# Substitutions in a minibinder against an archaeal ASCH domain protein

The target was the ASCH domain-containing protein from a Nitrososphaeraceae archaeon.

Target sequence: MLDSKIPVLSIREPYATLIIEGKNDIELRNWKPPVWIKDFYIHVPTIADLKMCKEYDITSNIPKTIIGKALVVGVKEYTNSKDFAEDYQRHHSKSFWKYNSGFILDNVEKVEPPIENILGKPFFFFL

Starting binder sequence: HDPFDEGEFDDAARIAQRLQLKMAENPGEQDPEELLRVAKKDRGFAQYVRAYARYLGDADLLARVERILA

Backbone model:
Amino acid sequence: MLDSKIPVLSIREPYATLIIEGKNDIELRNWKPPVWIKDFYIHVPTIADLKMCKEYDITSNIPKTIIGKALVVGVKEYTNSKDFAEDYQRHHSKSFWKYNSGFILDNVEKVEPPIENILGKPFFFFL
Amino acid sequence: HDPFDEGEFDDAARIAQRLQLKMAENPGEQDPEELLRVAKKDRGFAQYVRAYARYLGDADLLARVERILA
Repeated sequence: MLDSKIPVLSIREPYATLIIEGKNDIELRNWKPPVWIKDFYIHVPTIADLKMCKEYDITSNIPKTIIGKALVVGVKEYTNSKDFAEDYQRHHSKSFWKYNSGFILDNVEKVEPPIENILGKPFFFFL
Repeated sequence: HDPFDEGEFDDAARIAQRLQLKMAENPGEQDPEELLRVAKKDRGFAQYVRAYARYLGDADLLARVERILA
């Protein structure tokens, strides 16, 4: 059952699935997370990175669905392409200048059953 | 991997997102009346303001936003 005090974050596939499967522990954004938000639900939005889904052989979860929960345990700011590329196995992105903030994640849990029919919103949002 | 980094939003979502970014960058510097005005129209944003007020220790803002959420 969802905790109404925990916000939601929409994350494109395949990256939402990669987090759930423990293959990513850094989520990339071009904005910093608020320091007062720690736990969040992982939401699969309608928009996906289909090219990368094919590249990583990831079958997308049902869109508009909360599939998991994670904890932000740190923030890594990328200031050069070398440091970004060294973390490739943690975020699976080659788009250095698009994303300069990495949310370091821990305590990833599946939400079972997944919660469907949730429209995504920008930033961290509450239901 | 932001699904909204290339998308457009309705006007209400843009207002809320802009305020959320300002609150994250400069906590405690926002006009509480503006926050509450938007919170009255957007319950999700009101919940965000509640978490923010708790973080700041701003009892007046917290009480006012909790009244909106009640």

Every structure and binding outcome described here was computed, not measured.

## 1. Glu6Asp and Ala24Arg

Together, Glu6Asp and Ala24Arg were predicted to diminish binding sharply. In the starting binder, Glu6 of the N-terminal loop formed a salt bridge with target Lys98, and Ala24 of helix 1 rested against target Pro34. The variant could not be placed reliably, so crowding by the bulky arginine remained only a possibility. The starting sequence stayed as the working design.

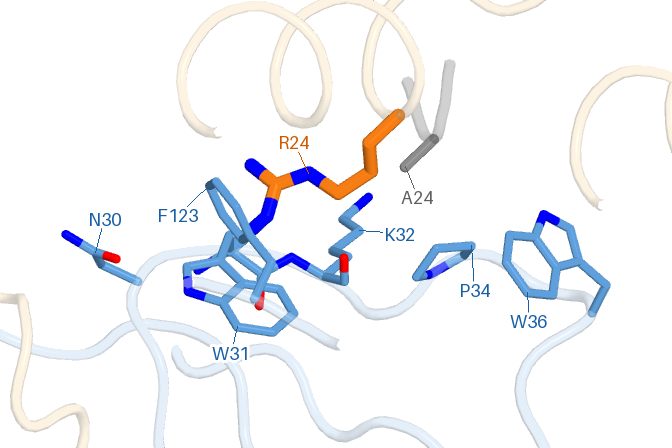
Ala24Arg near target Trp31, Pro34 and Trp36, with the old side chain in gray, the new one in orange and target residues in blue. Only one of the repeated predictions is pictured each time, with dashes for its possible hydrogen bonds; the discussion ignores those that don't recur across predictions.

## 2. Phe4Trp and Glu6Asp

Pairing Phe4Trp with Glu6Asp left predicted binding essentially unchanged. Tryptophan lay against target Gly120, Lys121 and Pro122, as phenylalanine had, while the shorter Asp6 lost the bridge to Lys98. That bridge therefore seemed dispensable, casting suspicion on Arg24 in the previous variant. Neither substitution was kept.

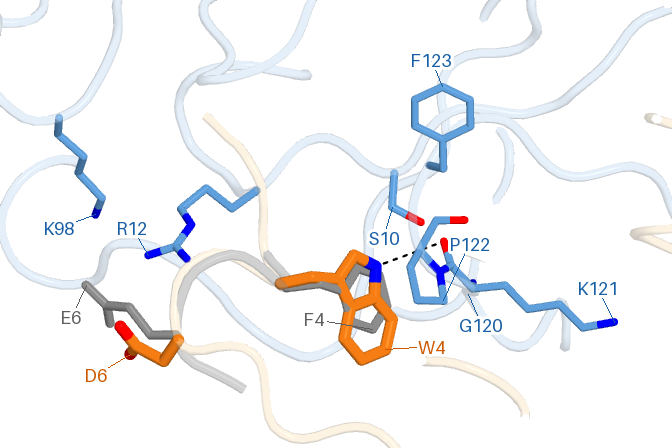
Phe4Trp and Glu6Asp with target Lys98, Gly120, Lys121 and Pro122.

## 3. Tyr48Ile

Tyr48Ile, in helix 3, was predicted to diminish binding. The tyrosine had nestled among target Pro34, Trp36, Ile37, Phe123 and Phe126. No dependable binding mode emerged with isoleucine, whose short, β-branched side chain may have fitted this hydrophobic patch poorly. Tyr48 stayed.

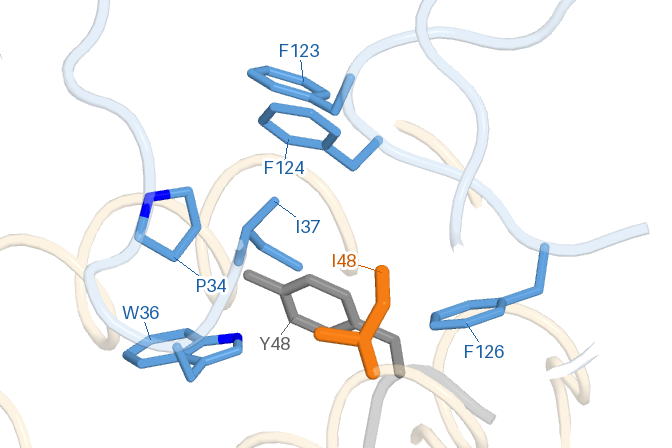
Tyr48Ile among target Pro34, Trp36, Ile37, Phe123 and Phe126.

## 4. Pro3Phe and Ala24Glu

The combination of Pro3Phe and Ala24Glu was predicted to diminish binding greatly and was discarded. The binder's Pro3 had touched target Ser10, Arg12 and Pro45, and Ala24 had touched Pro34. Both replacements added bulk, and glutamate brought charge to a nonpolar contact, but the modelled complex was too uncertain to implicate either.

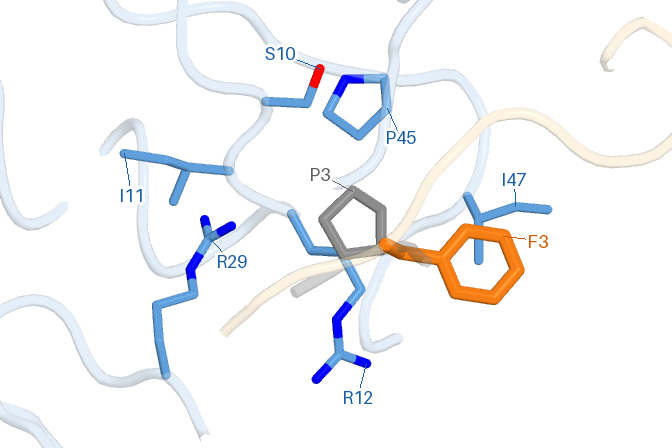
Pro3Phe beside target Ser10, Arg12 and Pro45.

## 5. Pro3Ala and Gln47Arg

Pro3Ala with Gln47Arg was predicted to boost binding. Ala3 kept proline's contacts with target Arg12 and Pro45 but not Ser10. In helix 3, Gln47 had lain against target Phe126 and hydrogen-bonded to the Leu127 backbone; the longer arginine touched both residues and bonded to the Phe126 backbone instead.

The binder's loop also resettled: His1 exchanged some hydrogen bonds, and Asp5 reached target Pro45. Either greater loop freedom or arginine's reach could have helped. The pair entered the working design.

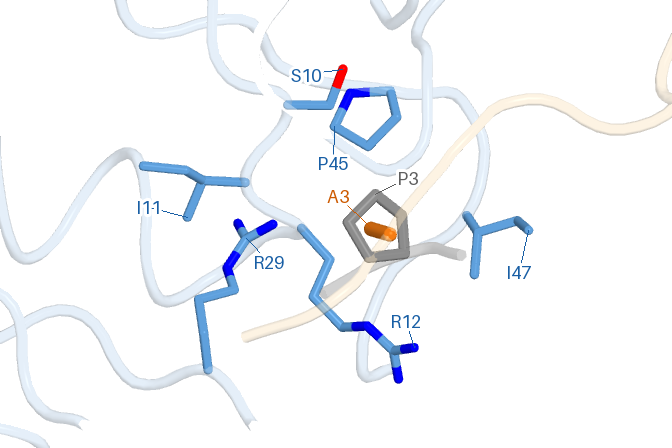
Pro3Ala beside target Ser10, Arg12 and Pro45.

## 6. Tyr48Met and Arg54Glu

Introducing Tyr48Met and Arg54Glu, both in helix 3, was predicted to boost binding, and both were adopted. Methionine preserved the contacts that tyrosine then made with target Trp36, Phe124 and Phe126 and added Ile37, perhaps because an unbranched chain can mould itself between rings. Elsewhere, the binder's Met23 gained contact with Trp36, while Arg47 and Ala51 lost some packing.

Neither residue at position 54 touched the target consistently, although the charge reversal might have suited nearby basic residues. The two contributions could not be separated.

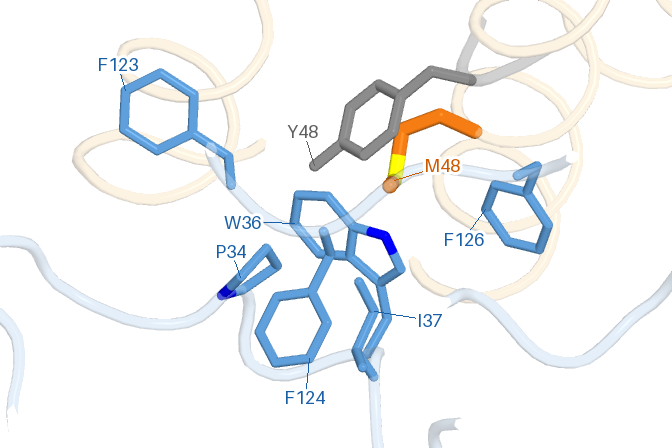
Tyr48Met among target Trp36, Ile37, Phe124 and Phe126.

## 7. Leu21Ser

On its own, Leu21Ser was predicted to diminish binding. This helix 1 leucine had lain against target Trp31 and Phe123, whereas serine merely grazed Phe123. A small polar group presumably left those rings poorly covered, and Leu21 was retained.

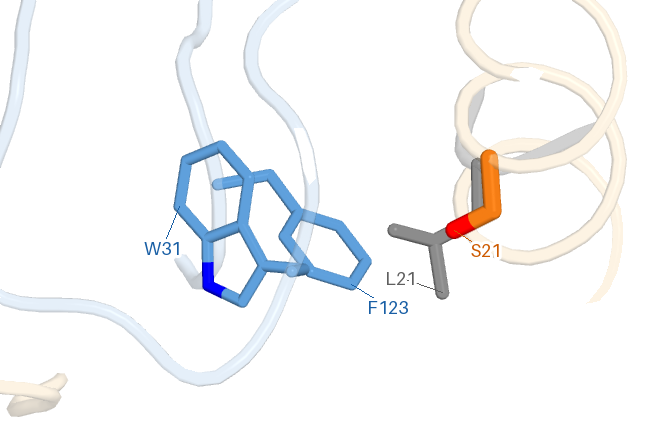
Leu21Ser facing target Trp31 and Phe123.

## 8. Phe9Met and Met48Ile

A variant carrying Phe9Met and Met48Ile was predicted to diminish binding severely and was set aside. Phe9, in the binder's loop, had covered target Pro122, and Met48 had filled the patch around Trp36 and Phe126. Once again, a design with Ile48 lacked a trustworthy placement, suggesting that shape mattered there as well as hydrophobicity. Losing the Phe9 ring may have added to the cost.

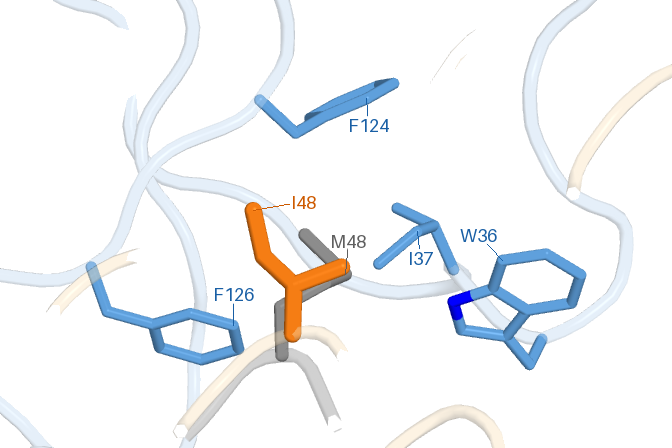
Met48Ile among target Trp36, Ile37, Phe124 and Phe126.

## 9. Asp2Glu

Asp2Glu made no appreciable difference to predicted binding. Glutamate kept the loop's backbone hydrogen bond to target Arg12 and its contact with Arg29, and added a hydrogen bond to Trp31. The binder's Asp5 also gained a backbone bond to target Gly120. Such bonds may do little more than replace bonds to water, and the working design kept Asp2.

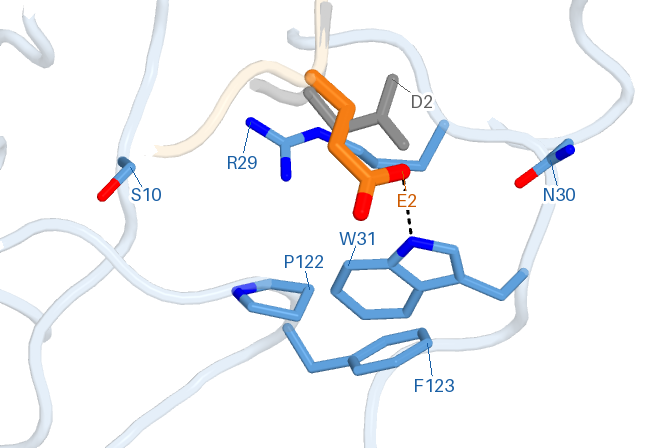
Asp2Glu near target Arg29 and Trp31.

## 10. Ala3Ser and Tyr52Leu

Ala3Ser plus Tyr52Leu was predicted to diminish binding, so neither was retained. Ala3 had touched target Arg12, Pro45 and Ile47, but serine reached only Arg12, perhaps because a hydroxyl suited the nonpolar pair poorly. In helix 3, Leu52 still met target Trp36, though without tyrosine's aromatic face. Either change could have been responsible.

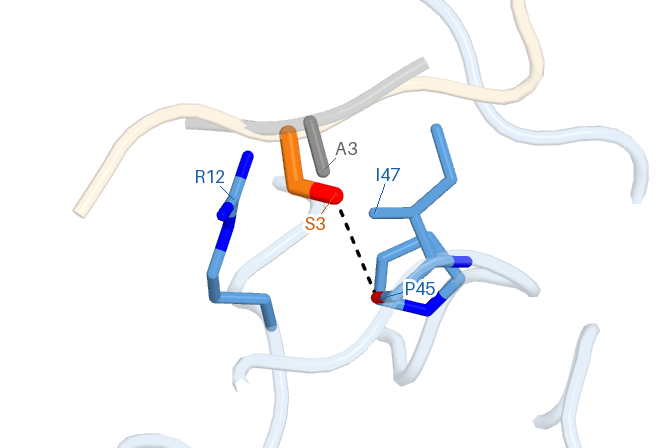
Ala3Ser beside target Arg12, Pro45 and Ile47.

## 11. Ala24Val and Ala51Phe

Making Ala24Val and Ala51Phe together was predicted to diminish binding steeply. Ala24 had sat against target Pro34, while Ala51 in helix 3 only brushed target Trp36 and Phe126. Larger side chains may have held the helices off this surface, but no reliable complex was obtained to show it. Both alanines stayed.

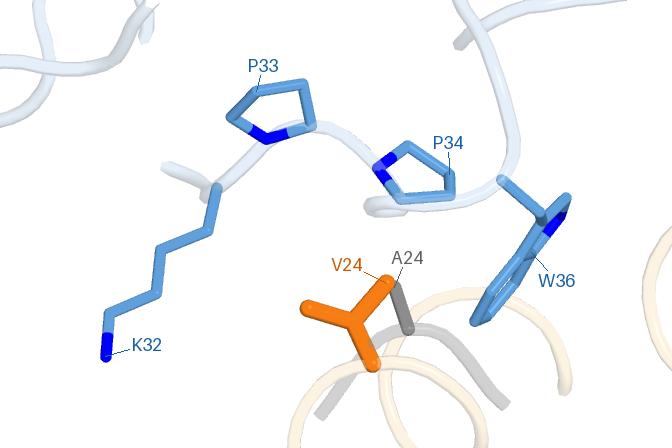
Ala24Val near target Pro33, Pro34 and Trp36.

## 12. Leu21Phe and Tyr55Ala

For Leu21Phe with Tyr55Ala, the predicted effect was to diminish binding. Phe21 met target Trp31 and Phe123 just as leucine had. In helix 3, Tyr55 had covered target Val35 and Trp36, and alanine reached only Trp36. That lost coverage was a plausible cause, though a poorer fit of Phe21 was not excluded. Despite a new hydrogen bond from the binder's Asp2 to Trp31, the pair was dropped.

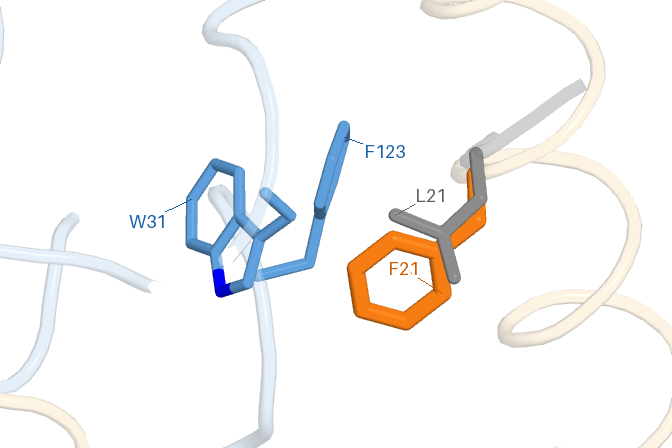
Leu21Phe facing target Trp31 and Phe123.

## 13. Gln20Glu and Met23Ile

The helix 1 substitutions Gln20Glu and Met23Ile were predicted to diminish binding and were not kept. Gln20 had hydrogen-bonded to the backbone of target Phe124, whereas glutamate made only glancing contact with Phe123 and Phe124. A charged group probably suited these aromatic surroundings poorly. Ile23 preserved methionine's contact with target Trp36, and its own effect was unresolved.

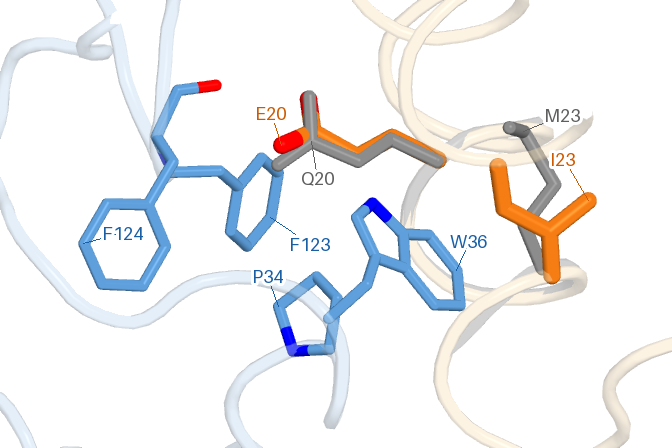
Gln20Glu and Met23Ile near target Trp36, Phe123 and Phe124.

## 14. Asp2Glu and Phe4Leu

With Asp2Glu and Phe4Leu, predicted binding stayed about level. Glu2 kept the backbone bond to target Arg12 but left Arg29. Leu4 gave up phenylalanine's contacts with target Lys121 and Pro122 and just skimmed Ile47, and the binder's His1 lost a hydrogen bond to target Glu27. These loop contacts apparently contributed little. The working design was unchanged.

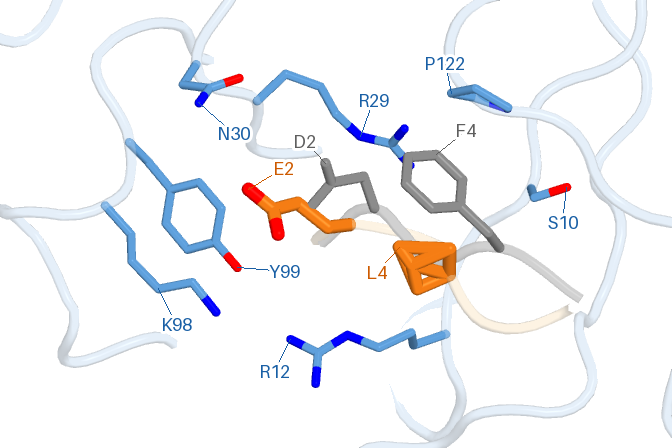
Asp2Glu and Phe4Leu with target Arg12, Arg29 and Pro122.

## 15. Asp5Thr and Ala24Met

Asp5Thr combined with Ala24Met was predicted to diminish binding drastically and was rejected. The loop's Asp5 had lain among target Pro45, Thr46, Lys64 and Gly120, hydrogen-bonding to Thr46 and the Gly120 backbone. Threonine retained only a faint contact with Gly120.

Met24 touched target Trp36 as well as Pro34, but the binder's Leu21 lost Trp31, as if the added bulk had shifted helix 1. Both the lost polar network and this shift were credible causes.

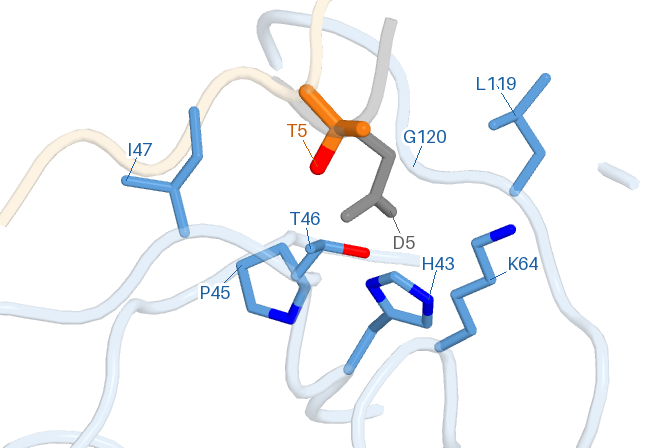
Asp5Thr among target Pro45, Thr46, Lys64 and Gly120.

## 16. Gln20Phe

The single substitution Gln20Phe was predicted to boost binding and joined the working design. It traded glutamine's hydrogen bond to the target's Phe124 backbone for packing against Trp31, Pro34, Trp36, Phe123 and Phe124. Burying a ring in this aromatic cluster evidently outweighed the polar bond, consistent with the poorer showing of the Glu20 variant.

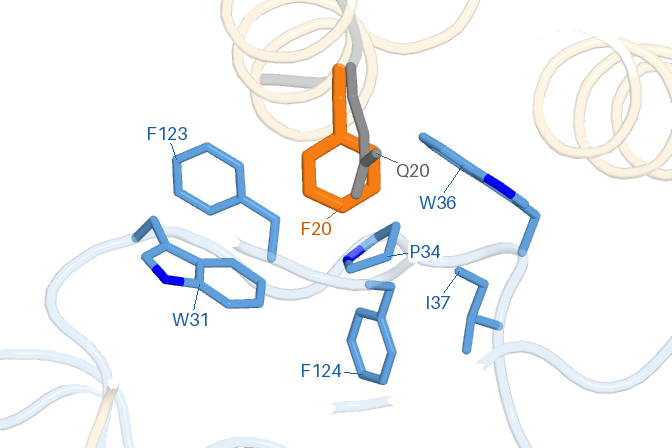
Gln20Phe among target Trp31, Pro34, Trp36, Phe123 and Phe124.

## The final design and what the target favored

The best design carried Pro3Ala, Gln20Phe, Gln47Arg, Tyr48Met and Arg54Glu. It was predicted to boost binding greatly over the start, with a confidently modelled interface.

Final binder sequence: HDAFDEGEFDDAARIAQRLFLKMAENPGEQDPEELLRVAKKDRGFARMVRAYAEYLGDADLLARVERILA

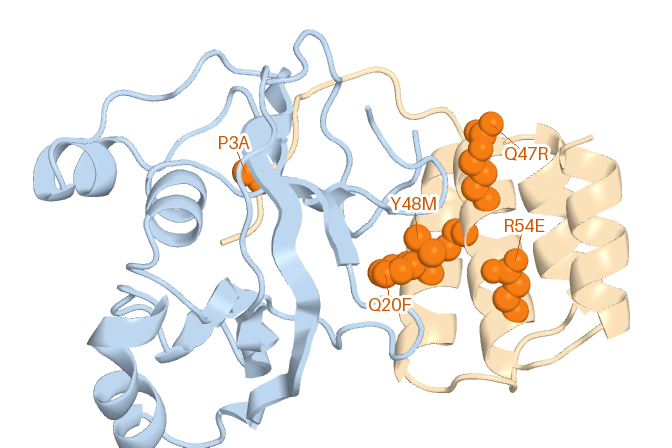
The final complex, with the target in pale blue, the binder in pale orange and side chains that differ from the start as orange spheres.

Above all, the predictions favored well-fitted nonpolar coverage of the target surface formed by Trp31, Pro34, Trp36, Ile37, Phe123, Phe124 and Phe126. The clearest evidence supported an aromatic ring at binder position 20, leucine rather than serine at 21, and methionine or tyrosine rather than isoleucine at 48. Met23, Tyr52 and Tyr55 added cover over target Trp36, although their replacements were tested only in pairs.

Around that core, the favored binder had a small nonpolar residue at position 3 and an aspartate at 5 bonding to target Thr46 and Gly120. Its Arg47 reached the target's C-terminal backbone, and in the final model its Glu54 formed a salt bridge with target Lys5. None of these was tested alone. Binder positions 2, 4 and 6 tolerated conservative changes.

The predictions argued against small polar or charged side chains in the aromatic cluster, β-branching at position 48, and enlarging Ala24. Every variant with a larger residue at 24 fared far worse, although each also carried a second substitution.